# Antibody substitutions against ribosomal protein uL29

An arginine near the C-terminus of the target, large ribosomal subunit protein uL29, lay between the heavy and light chains of an antibody Fv, at one end of a mostly helical site. Every structure and binding outcome described here was predicted by computation, not measured.

Target sequence: MKAKELRDLTSEELMNKLNDFKSELFSLRFQLATGQLENTARIKFVKKDIAKVKTVLAERKLYETRA

Starting Fv: VH: EVQLVESGGGLVQPGGSLRLSCAASGFSFENYYMNWVRQAPGKGLEWVGDIAFESYGYTTHYAESVKGRFTISRDDSKNSLYLQMNSLKTEDTAVYYCARIAFGGYDDDDDGYGVDPWGQGTTVTVSS VL: DIVMTQTPLSLSVTPGQPASISCKSSQSLPLGNLFTLLNWVLQKPGQSPQRLIYEASNLSSGVPDRFSGSGSGTDFTLKISRVEAEDVGVYYCMQLDPFFTFGQGTKLEIK

Backbone model:
């Protein structure tokens, strides 16, 4: 998901996405550890999406706090 | 390769002006807050100010010590950050660094929230 | 403004021995942000600062794993498990919530 698209979401929606991605990452890591994971590249993409959501949350809060 | 290169430093008399430039390469400059940090000889790091990007209205903020004398600007088409310094004082003598405020998620080249990378610095000497 | 206080301000370490640097903030972090925006940077002699640690405990890419960061609230720590000659320089903690403030720096020297 692109950072530009994430900037259209509310902070509540972003927190919900962050929690959803963290839950997915936990599940993928468990599947990897048990040899069940077919698409190992998905872990990398989920990590990047978590980082993008955290980025938008942090920069938005910085902007708001300085206003 | 991600790089920031400062230029425009030099010797200037008190009350004078200088314009510093910072050329960015290797990342999506238009997606980042950018900032200036200075270091006086033998001293620690001091924040000078920063500038937001287009999504946040290019808003600027300055340290109290430079407010009203220094102006930060940027030109995203040239991947460049600027510091206009007016009414310079001897206490403005320092190495001036430009630095990116990384948010860890916009480009493949940043890995976390913080200040990274830093340029090599340009020296400003304000002396009679 | 948040004041960042580092201790010690100077540290002399025998190669191969551990080192520990403390950074205390005048207010609990995060202050306004959702995440603790605390960095550790190293300025080697004659060089510009380089980031070691972001978000208090995450190692920046390319930084040796003998470096580690920890802490929360008002108390943050940088540790080097085994000091090497290349680790010489001045270490700064810094925070960006909402404006940049830096610790005074800790000069690390080899004994």
């Amino acid at each position: 998901m692109k950072a530009k698209e994430l900037r259209d979401l509310t902070s509540e929606e972003l927190m919900n996405k962050l929690n959803d991605f963290k839950s997915e990452l936990f599940s993928l890591r468990f599947q990897l550890a048990t040899g069940q994971l077919e698409n190992t590249a998905r872990i990398k993409f989920v990590k990047k999406d978590i980082a993008k959501v955290k980025t938008v949350l942090a920069e938005r809060k910085l902007y708001e706090t300085r206003a | 390769e991600v790089q920031l290169v400062e230029s425009g430093g030099g010797l200037v008399q008190p009350g004078g002006s200088l314009r510093l430039s910072c050329a960015a390469s290797g990342f999506s400059f238009e997606n980042y807050y950018m900032n200036w940090v200075r270091q006086a000889p033998g001293k620690g790091l001091e924040w000078v100010g920063d500038i937001a990007f287009e999504s946040y209205g290019y808003t600027t903020h300055y340290a109290e010590s430079v407010k009203g004398r220094f102006t930060i600007s940027r030109d995203d088409s040239k991947n460049s950050l600027y510091l206009q310094m007016n009414s310079l004082k001897t206490e403005d003598t320092a190495v001036y660094y430009c630095a990116r405020i990384a948010f860890g998620g916009y480009d493949d080249d940043d890995d976390g929230y913080g200040v990274d990378p830093w340029g090599q610095g340009t020296t400003v000497t304000v002396s009679s | 403004d948040i004041v960042m206080t580092q201790t010690p301000l100077s540290l002399s370490v025998t190669p191969g021995q551990p080192a520990s640097i403390s950074c205390k903030s005048s207010q609990s972090l995060p202050l306004g942000n959702l995440f603790t925006l605390l960095n550790w940077v190293l300025q080697k002699p004659g060089q510009s600062p380089q980031r070691l640690i972001y978000e208090a405990s995450n190692l920046s890419s390319g930084v040796p794993d003998r470096f580690s960061g920890s802490g929360s609230g008002t108390d943050f720590t940088l540790k080097i498990s085994r000091v090497e000659a290349e680790d010489v320089g001045v270490y700064y903690c810094m925070q960006l919530d909402p404006f940049f403030t830096f610790g005074q720096g800790t000069k690390l020297e080899i004994k």

Antibody residues carry H: or L: for the heavy or light chain, target residues have no prefix, and numbering is sequential along each chain. At the start, that arginine, R66, formed a salt bridge with H:D50 and touched H:H61 and L:F99. CDR-H3 reached T55 and E59, while CDR-L1 lay along K54, L57, A58 and K61. Each step was made on the running best and compared with it.

1. L:F99P, in CDR-L3, gave a predicted gain and became the running best. The phenylalanine had rested against R66, whereas proline made no lasting contact. The pose shifted, bringing H:Y33 against Y63 and moving H:Y56 from R60 and Y63 to R7 and E64. The benefit may have come from this rearrangement.

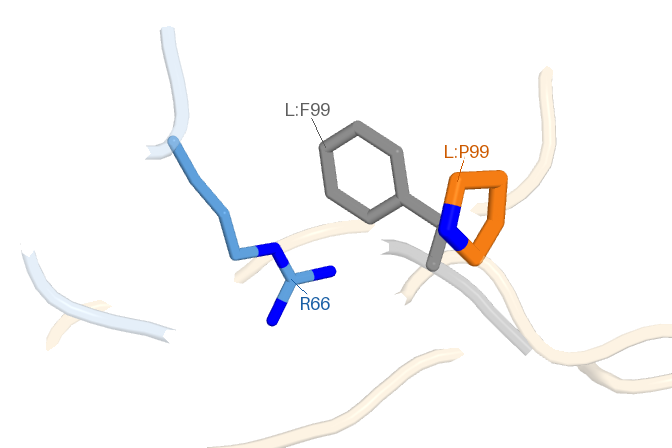
L:F99P near R66, with the old side chain in gray, the new one in orange and the target in blue. Each close-up shows one of several predicted models, with close polar atoms joined by dashes; some don't hold up in repeat predictions, and the text doesn't count them.

2. H:D107Y/H:V115D/L:P99F strengthened predicted binding, and all three substitutions were carried forward. In CDR-H3, H:Y107 lay against T55 and hydrogen-bonded to E59, where the aspartate had found no stable partner. Position H:115 made no consistent contact before or after, and the restored L:F99 met R66 again as the pose shifted. Tyrosine plausibly suited the acidic E59 better than aspartate did, but its contribution was not isolated.

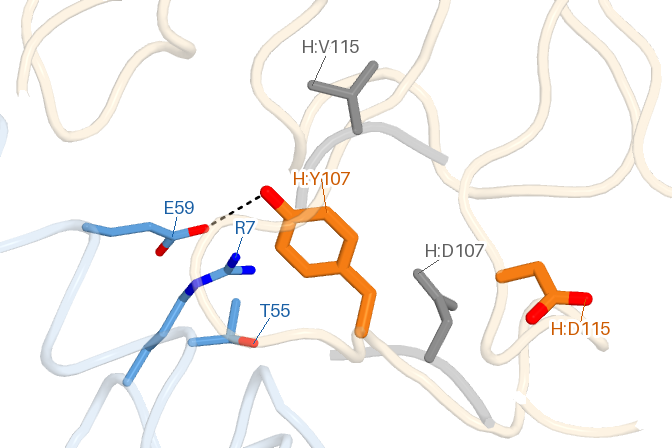
H:D107Y/H:V115D with R7, T55 and E59, the old binder overlaid on the new pose.

3. L:F35Y, in CDR-L1, produced a predicted loss and was dropped. Phenylalanine had nestled against L18, K54 and L57, while tyrosine kept only K54 and L57. The added hydroxyl was probably a poor match for this leucine-lined surface.

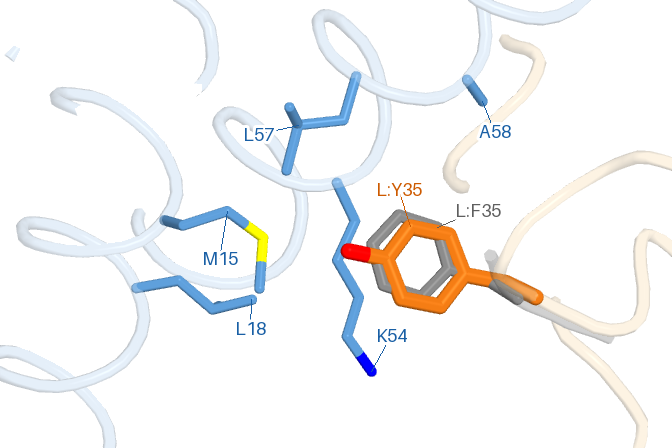
L:F35Y among M15, L18, K54, L57 and A58.

4. With H:G104W, in CDR-H3, predicted binding was weaker, so glycine stayed. Its backbone hydrogen bond to T55 gave way to tryptophan contacts with K54 and T55, and light-chain contacts with A51, K54 and A58 were lost. The bulky ring may have pushed its neighbours off the helix.

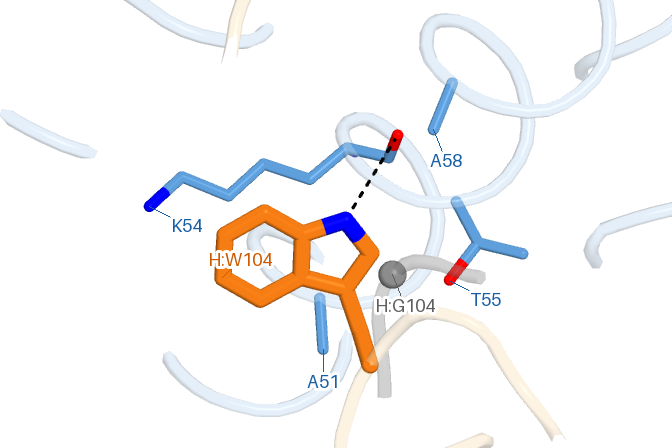
H:G104W beside A51, K54, T55 and A58.

5. H:F53Q, in CDR-H2, left predicted binding about the same and was not kept. The ring had leaned on R7, whereas glutamine only grazed R7 and E59. L:P98 also lost contact with T65. Neither lost contact appeared to contribute much.

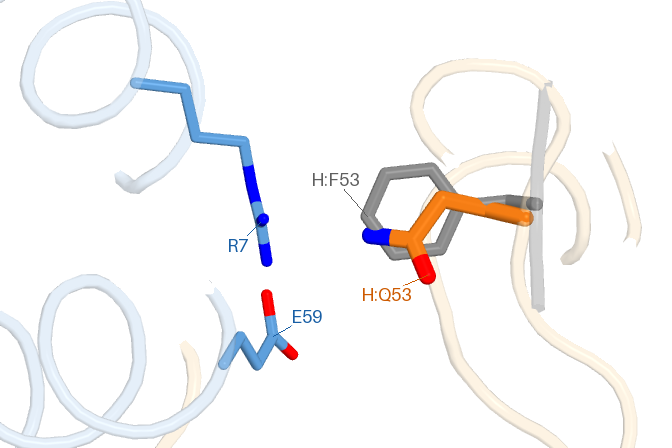
H:F53Q near R7 and E59.

6. H:D50E, also in CDR-H2, made little difference to predicted binding, and the running best stood. The longer acid preserved the salt bridge to R66, suggesting that charge mattered more here than exact reach. Elsewhere, H:Y107 gained contact with A3 while L:N33 let go of A58.

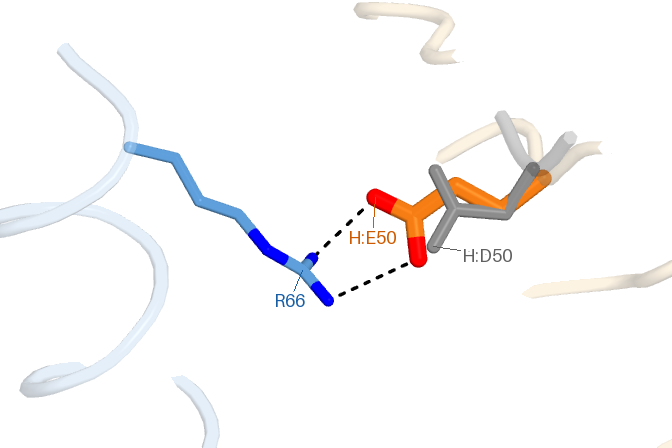
H:D50E next to R66.

7. L:F35R caused a large predicted loss and was discarded. Arginine kept the contact with K54 but gave up both L18 and L57. Stripping away hydrophobic contact while placing a positive charge beside a lysine was the likely cost. A new salt bridge between H:D108 and K52 did not make up for it.

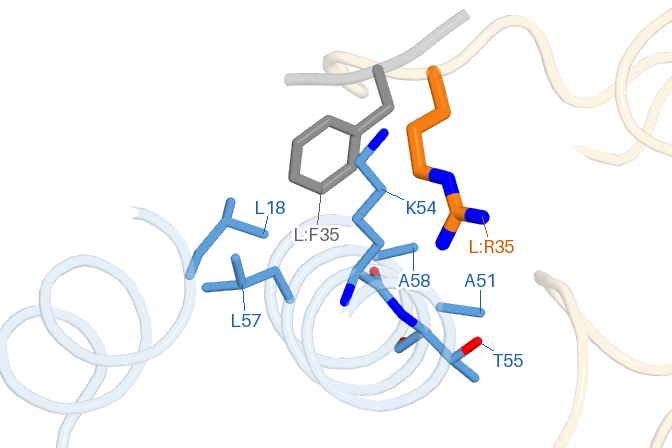
L:F35R with L18, K54, L57 and their neighbours.

8. L:F99P, now made alongside H:Y107 and H:D115, left predicted binding far weaker, and phenylalanine was retained. Proline again gave up the contact with R66. This time H:D50 also lost its salt bridge to R66 and met Y63 instead. The substitution that had helped in step 1 thus hurt here, perhaps because the pose adopted with the altered CDR-H3 relied more on holding R66.

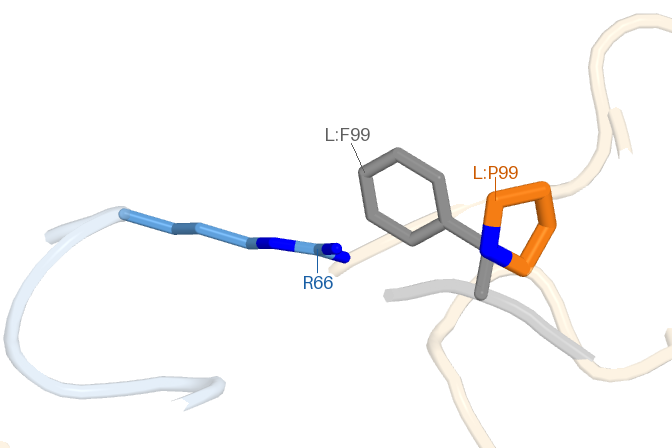
L:F99P beside R66.

9. L:G32A, in CDR-L1, was roughly neutral for predicted binding and was not carried forward. Glycine had only brushed K61, whereas alanine touched T65, and L:D97 lost contact with L62. There seemed to be room for a methyl group, but little reward for adding one.

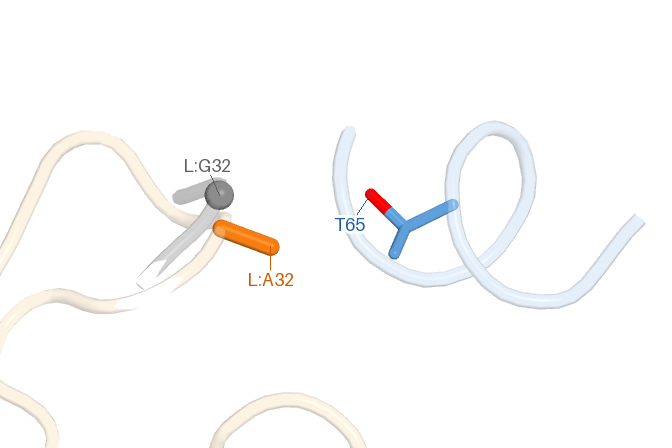
L:G32A near T65.

10. H:G104A/L:F35H/L:P98S brought a predicted loss, leaving the running best unchanged. Alanine kept the backbone hydrogen bond to T55 and added contact with K54 and T55. Histidine held K54 but neither leucine, and serine, in CDR-L3, lost proline's contact with T65 and its backbone hydrogen bond to R66. Either light-chain substitution could explain the result, although the three effects could not be separated.

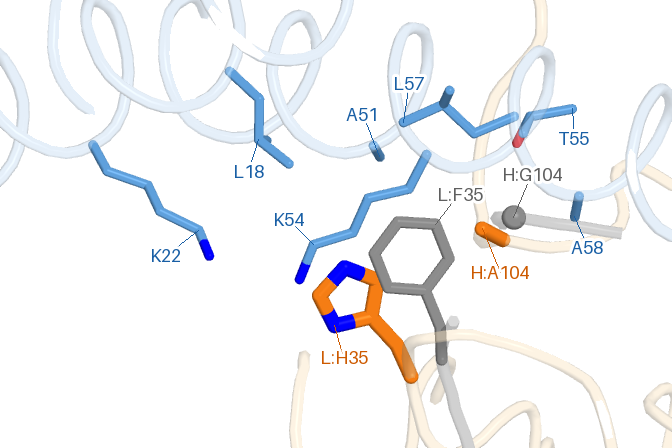
H:G104A/L:F35H with L18, K54, T55, L57 and nearby residues.

11. L:F35D weakened predicted binding and was set aside. Aspartate formed a salt bridge with K54 but no longer reached L18 or L57, and L:N33 lost its hydrogen bond to the A58 backbone. Even a complementary charge apparently could not replace the ring's hydrophobic contacts.

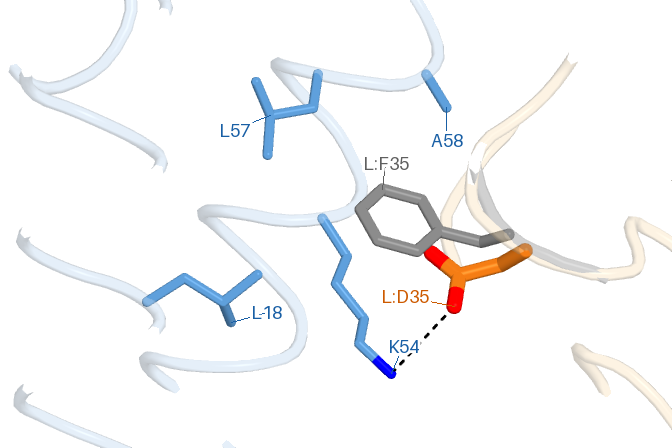
L:F35D among L18, K54, L57 and A58.

12. After L:P98F, predicted binding was essentially unchanged, and proline stayed. Phenylalanine preserved the T65 contact and the backbone hydrogen bond to R66, and also rested against that arginine. Lost contacts between L:L37 and A58 and between L:D97 and L62 may have offset the addition.

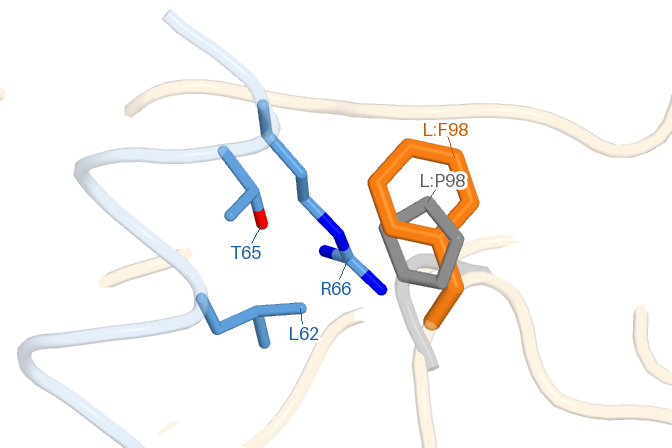
L:P98F beside L62, T65 and R66.

13. H:D108V, in CDR-H3, led to a predicted loss and was not adopted. Aspartate had touched K2, while valine lay against A3 and formed a backbone-to-backbone hydrogen bond with it. The backbone hydrogen bonds from H:N31 to R7 and from H:G104 to T55 disappeared. An acid may have suited this lysine-rich neighbourhood better, or helped to position the loop.

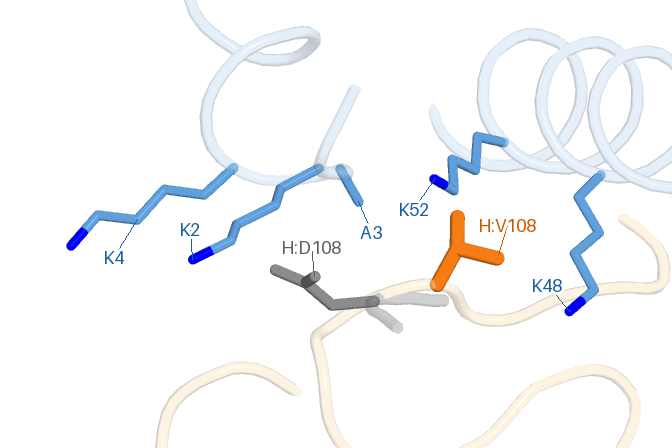
H:D108V with K2, A3, K4, K48 and K52.

14. H:F103L, also in CDR-H3, made predicted binding stronger and became the running best. Leucine kept the ring's contacts with E59 and L62 and added A58. H:H61 gained a hydrogen bond to R66 and H:Y107 a backbone hydrogen bond with A3, although some light-chain contacts were lost. The smaller, branched side chain may have let the heavy chain settle more closely against the helix.

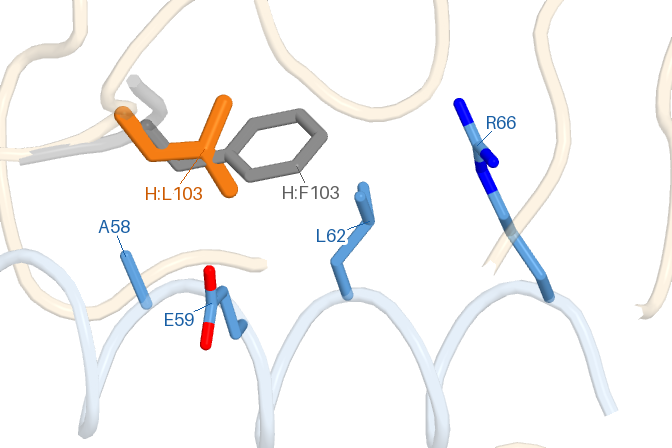
H:F103L among A58, E59, L62 and R66.

15. L:N33D/L:P98F/L:F99P resulted in a predicted loss and was dropped. In CDR-L1, asparagine had hydrogen-bonded to the A58 backbone and touched A58 and K61. Aspartate, which lacks the amide donor, made no lasting contact. L:F98 kept the backbone bond to R66 and reached Y63, but L:P99 left R66 and the H:D50 salt bridge broke. This echoed step 8, though no single substitution could be blamed.

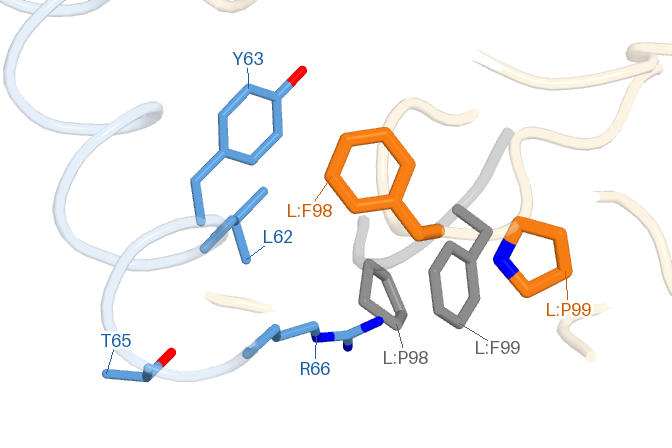
L:P98F/L:F99P near L62, Y63, T65 and R66.

The best design overall came from step 14. It differed from the start by H:F103L/H:D107Y/H:V115D, with far stronger predicted binding and a confidently modelled interface.

Final Fv: VH: EVQLVESGGGLVQPGGSLRLSCAASGFSFENYYMNWVRQAPGKGLEWVGDIAFESYGYTTHYAESVKGRFTISRDDSKNSLYLQMNSLKTEDTAVYYCARIALGGYYDDDDGYGDDPWGQGTTVTVSS VL: DIVMTQTPLSLSVTPGQPASISCKSSQSLPLGNLFTLLNWVLQKPGQSPQRLIYEASNLSSGVPDRFSGSGSGTDFTLKISRVEAEDVGVYYCMQLDPFFTFGQGTKLEIK

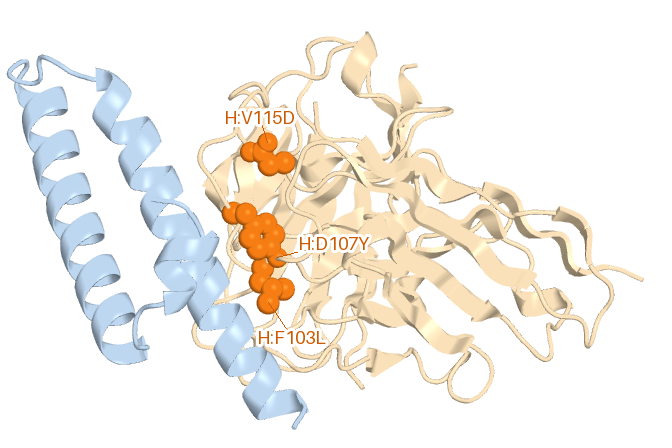
The final complex, with uL29 in pale blue, the Fv in pale orange and the side chains of H:F103L/H:D107Y/H:V115D as orange spheres.

Against this target, the predictions favored a nonpolar ring at L:35, facing L18 and L57, and leucine over phenylalanine at H:103, facing A58, E59 and L62. In the rest of CDR-H3 they favored a small residue at H:104 with its backbone bonded to T55, and aspartate over valine at H:108. Tyrosine at H:107 linked A3, T55 and E59, though it was only tested together with H:D115. In that setting, R66 was best held by an acid at H:50 and phenylalanine at L:99. Positions H:53, L:32 and L:98 tolerated the single substitutions tried. The predictions argued against polar or charged residues at L:35, a bulky ring at H:104 and, once CDR-H3 had changed, proline at L:99.